Student: The target is a DUF1893 domain-containing protein from Fusobacterium, and the site is a beta strand with neighboring helices and loops. The binder is a nanobody, numbered sequentially along its chain.

Target sequence: MNNIMRIKKIFLENRNVNIMILKNNEIVYYSNEKGIFSMYNLYKNNKNILNNAVIADKIVGRAIAIIAIASKVRGIYAKIISKNAYDLLVKNNIKVEYQKKVLSILNHNGSDKCPVEKLAENIGSADALILLLDKFLKGR

Starting nanobody: DVQLVESGGGLVQPGGSLRLSCAASESTFSKYSIAWYRQGPGEQRELVAVIFSFGQINYADSVKGRFTISRDNAKNMVYLLMSNLRPEDTAVYYCNRVFDEPWGQGTQVTVSS

Modelled complex:
């Protein structure tokens, strides 16, 4: 069983988990919070956890894709992935499997893009994205 | 393969405290992420706390502020200190590598007047 199939099985068996990280046949991280918060914190404080890892996440948008690429993530399983994130990950040779691909990730009432997706829309680098997320999370 | 043995369960009054122990058989124990789980009567098994190999700790919302997970790598031990116990904390408690199987026998915690 390849690492994406392995993490997918564990991830789907644990429905309260929003993000899970597999490395060297071990689950090295999980969180019940939205995956972008985990990716942001790991990128800033424990980036080595992400290197050559496989990630399972409920919702993968452009922000997660940018961080995954910069962190040299090897593979991603997503329950929901945006077209933009999918195209970006594939272009950067990251293996991607998904349950559902959507045009864009929306806010909870469906009226507009998710706020994090709006922040990431015109960002091409993880360092630039992290600076914006710092301001977004620490107050505006 | 790491063998993990739970101990320290018992009967306690509401508001009381207990410390559970998870003993490992191998000296490489420090490289694993270890979790405590519990399963109450008629309930699904619930992840309660995890201490990751890199030192970060996660708690379930139901126990945050009341339970403390810790590890002593020199003794190959992980502990769960449970404070301010409630009847709903009654369960068999298991320790394991996070998201791994199979399960040990667990240790029973009963919170009752």
């Amino acid at each position: 069983m390849n690492n994406i199939m392995r993490i997918k099985k564990i991830f789907l068996e644990n429905r309260n988990v929003n993000i899970m990280i597999l490395k060297n046949n071990e689950i090295v991280y999980y969180s019940n919070e939205k995956g972008i918060f985990s990716m942001y914190n790991l990128y800033k404080n424990n980036k080595n956890i992400l290197n050559n890892a496989v990630i399972a996440d409920k919702i993968v948008g452009r922000a997660i894709a940018i961080i995954a690429i910069a962190s040299k993530v090897r593979g991603i399983y997503a329950k929901i992935i945006s077209k933009n994130a999918y195209d970006l990950l594939v272009k950067n040779n990251i293996k991607v499997e998904y349950q559902k691909k959507v045009l864009s990730i929306l806010n909870h009432n469906g009226s507009d893009k998710c706020p994090v997706e709006k922040l990431a829309e015109n960002i091409g680098s993880a360092d630039a994205l992290i600076l914006l997320l710092d301001k977004f999370l620490k107050g505006r | 393969d790491v063998q993990l043995v739970e101990s320290g369960g018992g009967l306690v009054q509401p508001g009381g405290s207990l410390r559970l122990s998870c003993a490992a058989s191998e000296s490489t124990f420090s490289k694993y992420s270890i979790a405590w789980y519990r399963q109450g009567p008629g309930e699904q098994r619930e992840l309660v706390a995890v201490i990751f190999s890199f030192g970060q700790i996660n708690y379930a919302d139901s126990v945050k502020g009341r339970f403390t997970i810790s590890r002593d790598n020199a003794k190959n031990m992980v502990y769960l200190l449970m404070s301010n116990l409630r009847p709903e904390d009654t369960a068999v408690y298991y320790c394991n590598r996070v998201f791994d199987e199979p399960w040990g026998q667990g240790t029973q915690v009963t919170v009752s007047s």

How do they meet?

Tutor: The nanobody lies along target residues E26 to Y30. Its F52 covers target V28, Y29 and Y30, its F99 sits among target I10, N14, M20, I27 and Y30, and its R97 forms a salt bridge with target E26. All structures and binding effects here are a prediction model's presumably sensible guesses, and none is measured.

Student: The first candidate makes F52L and Q56A in CDR2. What happens?

Tutor: The pair is predicted to impair binding greatly. Originally F52 covers the strand and Q56 touches target Y29. Afterward the nanobody cannot be placed reliably, so there are no new contacts to interpret, and neither substitution can be blamed alone.

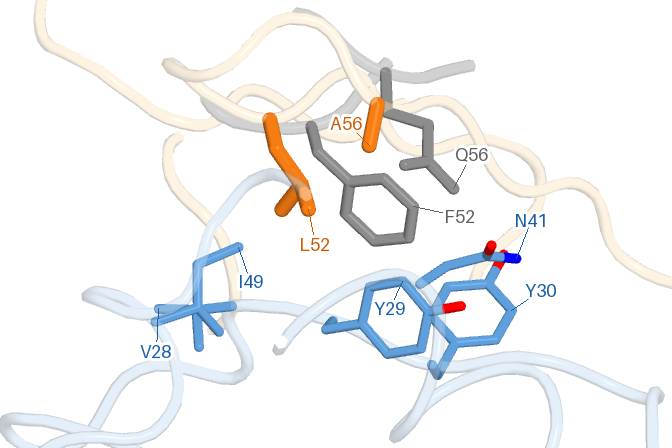
F52L and Q56A near target V28, Y29, Y30, N41 and I49, with old side chains gray, new ones orange and target residues blue. Dashes in these pictures mark polar contacts in a single prediction; the text counts only contacts that most of the models share.

Student: What about Y32H in CDR1 with V50N in CDR2?

Tutor: Predicted affinity is higher, and this becomes the current lead. Y32 rested against target E26, and V50 against target Y30. H32 and N50 keep those contacts and each adds a hydrogen bond to its partner, although binder N58 loses its bond to the Y30 backbone. Matching polar groups plausibly helps, but the two contributions cannot be separated.

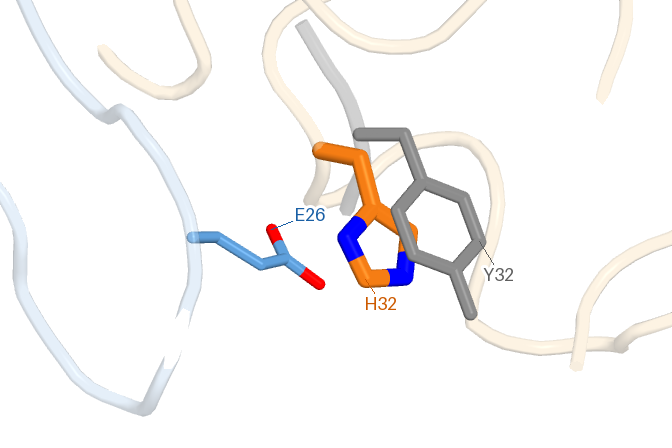
Y32H beside target E26.

Student: And F29L in CDR1?

Tutor: It is predicted to improve binding and is carried forward. Neither side chain makes steady contact with the target, so the contacts do not explain the gain. An effect on loop shape is one possibility.

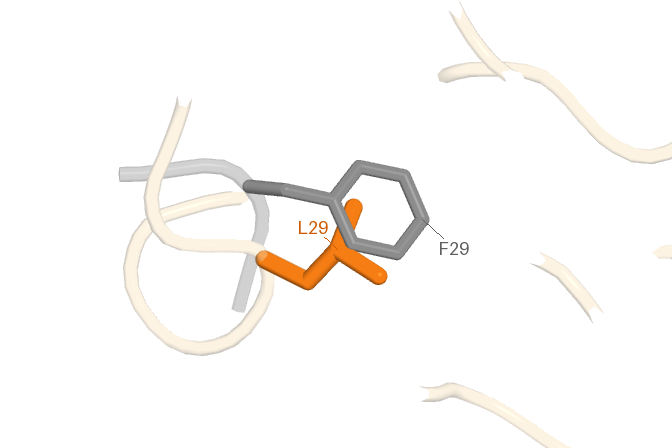
F29L, with no target residue close enough to draw.

Student: How do V98L and D100G in CDR3 fare?

Tutor: Together they are predicted to be beneficial, and both join the current lead. In the preceding design V98 touches target Y30, while the longer leucine reaches I27, Y29 and Y30. D100 only grazed target R6, glycine has no steady contact, and binder F99 loses target V17. Wider hydrophobic coverage of the strand may help, as may glycine's backbone freedom.

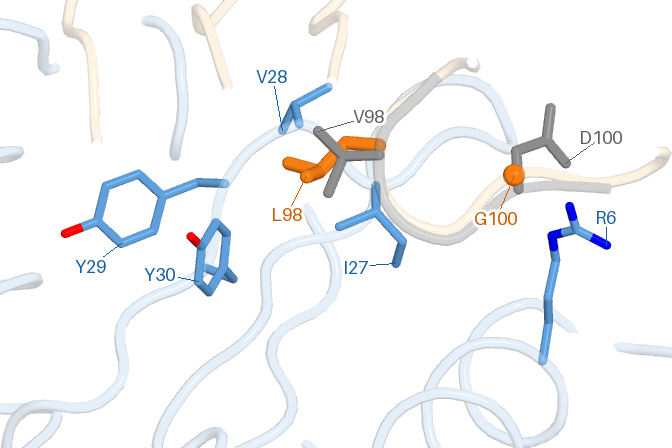
V98L and D100G with target R6 and I27 through Y30.

Student: Suppose F52P is combined with L98I.

Tutor: Predicted affinity is much lower. F52 and L98 both lie against the target strand, but the variant has no dependable pose. Proline removes the aromatic ring and constrains the backbone, while isoleucine branches closer to the backbone than leucine. Either could disturb the fit.

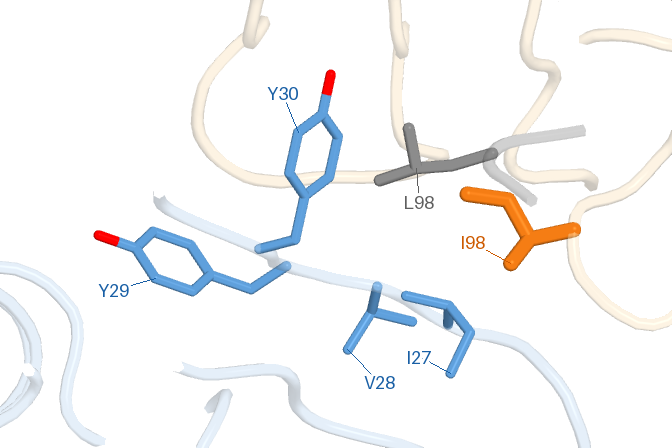
L98I with target I27, V28, Y29 and Y30.

Student: What do S53N and F54N do in CDR2?

Tutor: They are predicted to be strongly deleterious. F54 contacts target Y29, L42, N46 and I49, whereas N54 merely brushes the last two. Position 53 stays marginal, moving from target I49 to E26 and V28. Binder S33 trades its hydrogen bond to the target V28 backbone for bonds to E26 and I27. A small amide probably covers this largely hydrophobic patch poorly.

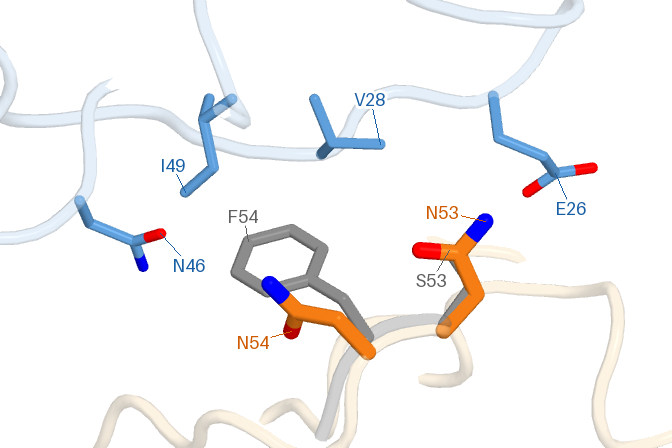
S53N and F54N near target E26, V28, N46 and I49, with the old binder laid onto the new pose.

Student: And F52L with F54I?

Tutor: This candidate is predicted to impair binding severely. L52 keeps target Y29 and Y30 but loses V28, and I54 retains only target I49. Framework residue L47 also loses target Y30. Both replacements are hydrophobic, so shape and size seem to matter at one position or both.

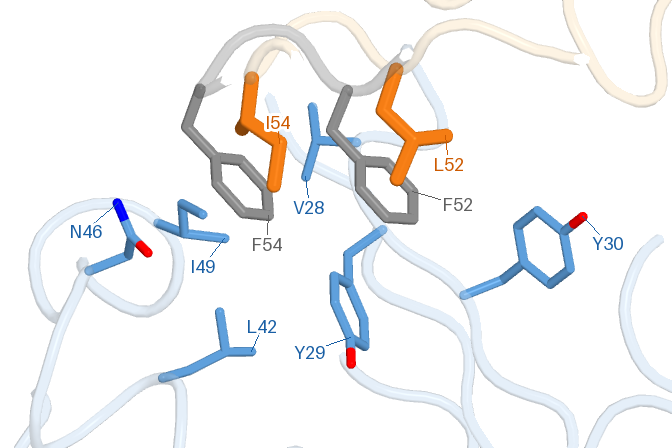
F52L and F54I with target V28, Y29, Y30, L42, N46 and I49.

Student: What comes of N50S and N58E in CDR2?

Tutor: They are predicted to be neutral, so the current lead stays. The shorter serine gives up the hydrogen bond to target Y30 and hardly reaches it, while position 58 skims Y30 either way. That hydrogen bond therefore looks dispensable.

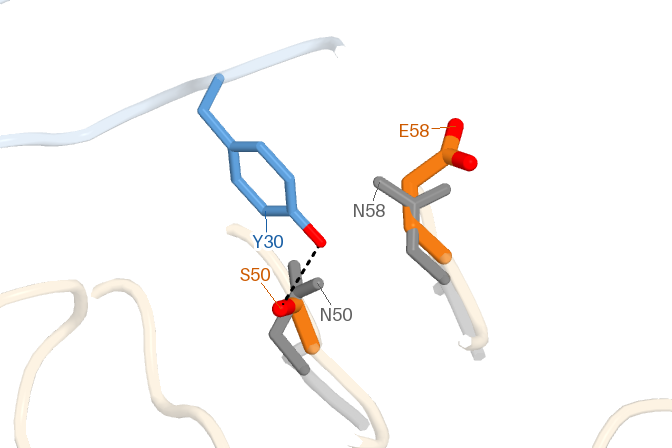
N50S and N58E beside target Y30.

Student: How about F52L with F99W in CDR3?

Tutor: Predicted affinity is far lower. Yet L52 and W99 keep their predecessors' partners, and tryptophan adds a hydrogen bond to target N14. Elsewhere contacts shift: binder S33 bonds to the backbone of target I27 instead of V28, L47 loses target Y30, and F54 exchanges target N46 for V28. These shifts do not clearly explain so large a drop.

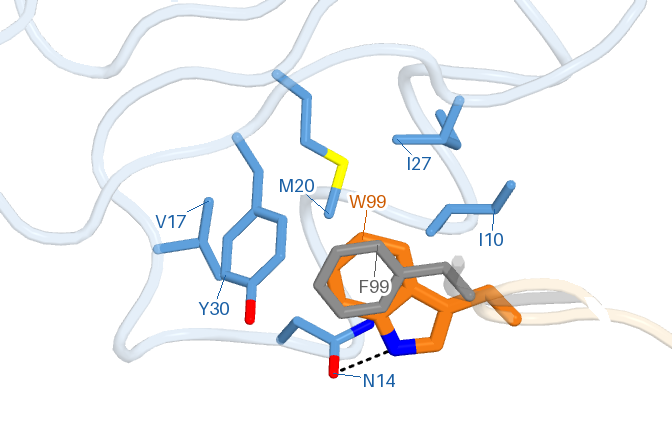
F99W among target I10, N14, V17, M20, I27 and Y30.

Student: What if L98I comes with F99L?

Tutor: The combination is predicted to be highly deleterious. In the current lead, L98 covers the strand and F99 fills the mostly hydrophobic hollow around target I10, M20 and I27. With both replaced, no reliable pose emerges. Losing the broad ring is a plausible cause, though L98I may contribute.

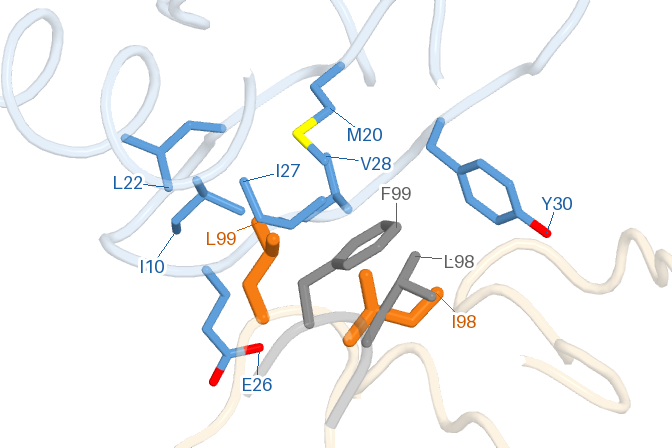
L98I and F99L near target I10, M20, I27 and Y30, with the variant laid onto the earlier design's pose.

Student: And H32N with F99M?

Tutor: They are predicted to impair binding greatly. N32 loses histidine's hydrogen bond to target E26 and scarcely touches it, although binder R97 gains contact there. M99 reaches the same residues as phenylalanine. The lost bond could matter, or a flexible chain could fill the hollow less well than a rigid ring.

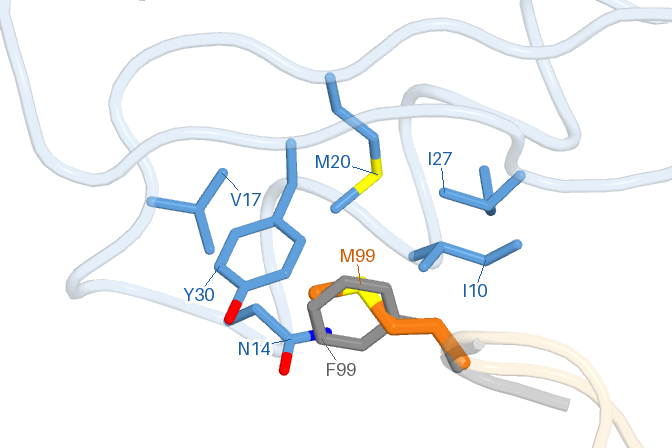
F99M among target I10, N14, V17, M20, I27 and Y30.

Student: What does N58K do alone?

Tutor: Predicted affinity is essentially unchanged, and the substitution is not kept. Lysine lies against target Y30, which asparagine only brushed. With glutamate also tolerated alongside N50S, charge at binder position 58 seems to matter little.

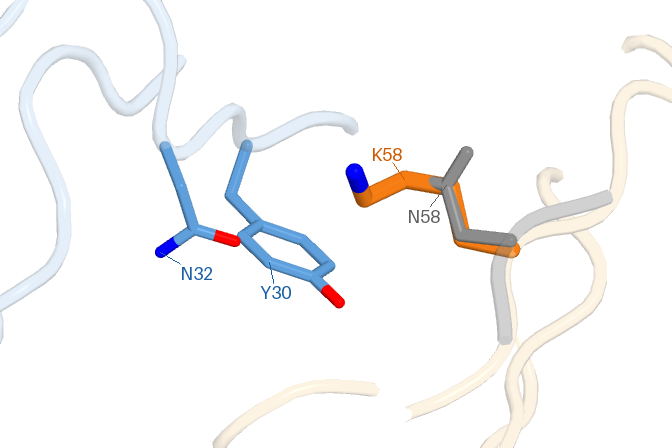
N58K near target Y30 and N32.

Student: How does F54H fare with R97K in CDR3?

Tutor: Predicted affinity is lower. H54 leaves the patch around target L42 and I49 to touch V28 and hydrogen-bond to its backbone. K97 keeps the salt bridge with target E26 but sits near the positive target R6, while binder E101 approaches the negative target E13. Lost hydrophobic coverage and charge repulsion are both plausible costs.

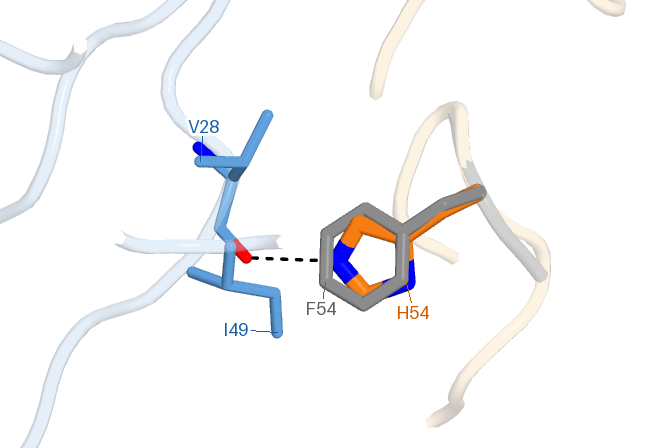
F54H near target V28 and I49, with the old binder laid onto the new pose.

Student: What about S33N in CDR1 with F52S?

Tutor: That pair is predicted to be strongly deleterious. S33 touched target V28 and bonded to its backbone, whereas N33 makes a backbone hydrogen bond to target E26. S52 only grazes target V28, and binder N50 loses its bond to target Y30. Serine is probably too small to replace the ring, though S33N may share the blame.

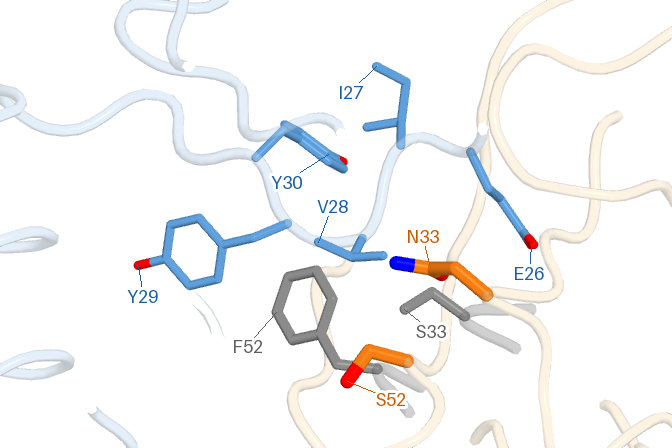
S33N and F52S along target E26 through Y30.

Student: And F52D by itself?

Tutor: Predicted affinity falls sharply. Aspartate loses target Y29 and Y30 and hardly meets V28. Binder S33 also loses its bond to that valine's backbone, and F54 loses target Y29 and N46. A short, charged side chain appears ill suited to this valine and tyrosine surface.

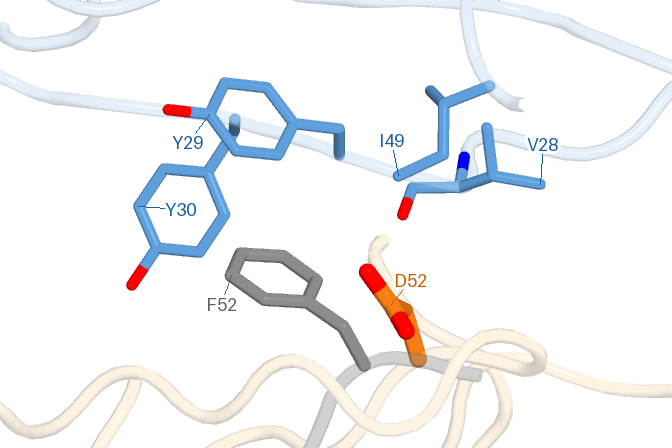
F52D near target V28, Y29, Y30 and I49.

Student: What about F52L by itself?

Tutor: It too is predicted to impair binding greatly. Leucine keeps target Y29 but loses V28 and Y30, and the binder's S33 bond to V28 disappears again. So hydrophobicity alone seems insufficient here. This substitution could account for the earlier losses in candidates containing it, which leaves the effects of their other substitutions uncertain.

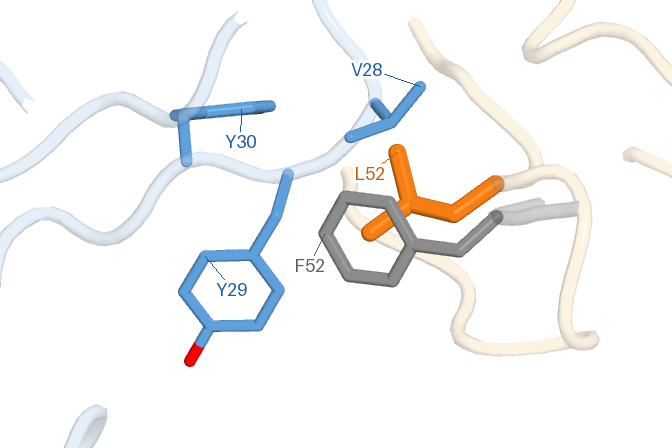
F52L with target V28, Y29 and Y30.

Student: What happens with N50V and F54I?

Tutor: They are predicted to be neutral, and the current lead stands. V50 touches target Y30 without the hydrogen bond. I54 loses target L42 but keeps Y29, N46 and I49, while binder Q56 gains a hydrogen bond to Y29. With F52 present, position 54 apparently can manage without a ring, at least in this pairing.

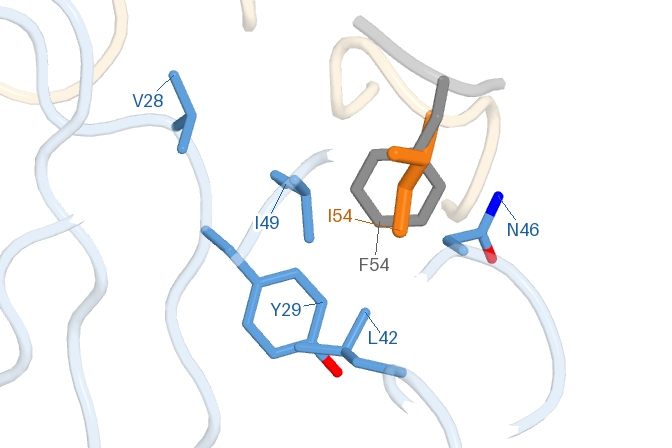
F54I with target V28, Y29, L42, N46 and I49.

Student: And F99I?

Tutor: Predicted affinity is much lower. Phenylalanine spans target I10, N14, M20, I27 and Y30, whereas the isoleucine variant cannot be positioned with confidence. This isolates position 99 and suggests that a smaller, branched side chain cannot fill the hollow.

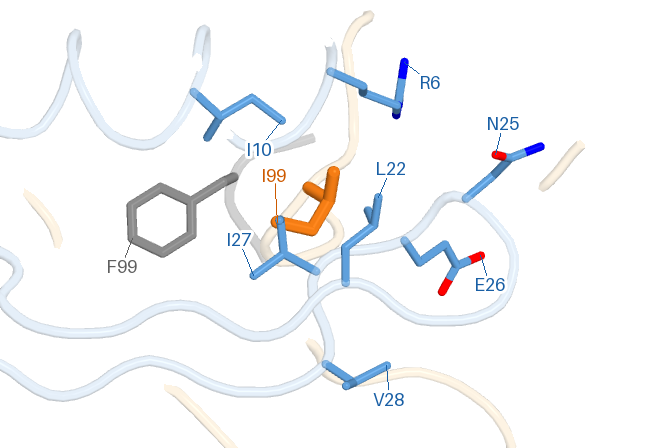
F99I near target R6, I10, L22 and I27, with the variant laid onto the earlier design's pose.

Student: Which design is best overall?

Tutor: The one carrying F29L, Y32H, V50N, V98L and D100G. Its predicted affinity is far higher than the starting nanobody's, and its interface is modelled with confidence.

Final sequence: DVQLVESGGGLVQPGGSLRLSCAASESTLSKHSIAWYRQGPGEQRELVANIFSFGQINYADSVKGRFTISRDNAKNMVYLLMSNLRPEDTAVYYCNRLFGEPWGQGTQVTVSS

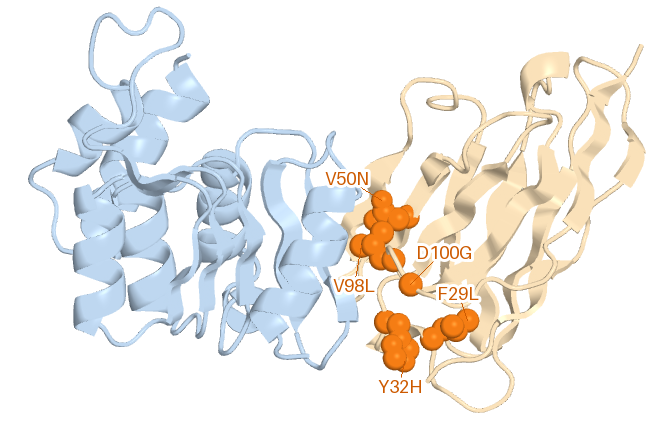
The whole final complex, with the target pale blue, the binder pale orange and side chains that differ from the start as orange spheres.

Student: So what does this target want from a binder?

Tutor: The predictions favor phenylalanine at binder positions 52 and 99, one over target V28 to Y30 and the other in the hollow by target I10, M20 and I27. They also favor a sizable hydrophobic residue at 54 and leucine at 98 with glycine at 100, although that evidence comes from paired substitutions. Leucine at 29 is favored without steady target contact.

Around this core, the favored design has H32 and R97 engaging target E26, and S33 bonding to the target V28 backbone, though none is tested alone. Binder positions 50 and 58 are more permissive. The predictions argue against small or aliphatic replacements at 52 and 99 and, less firmly, against polar residues at 54 and like charges facing each other across the interface.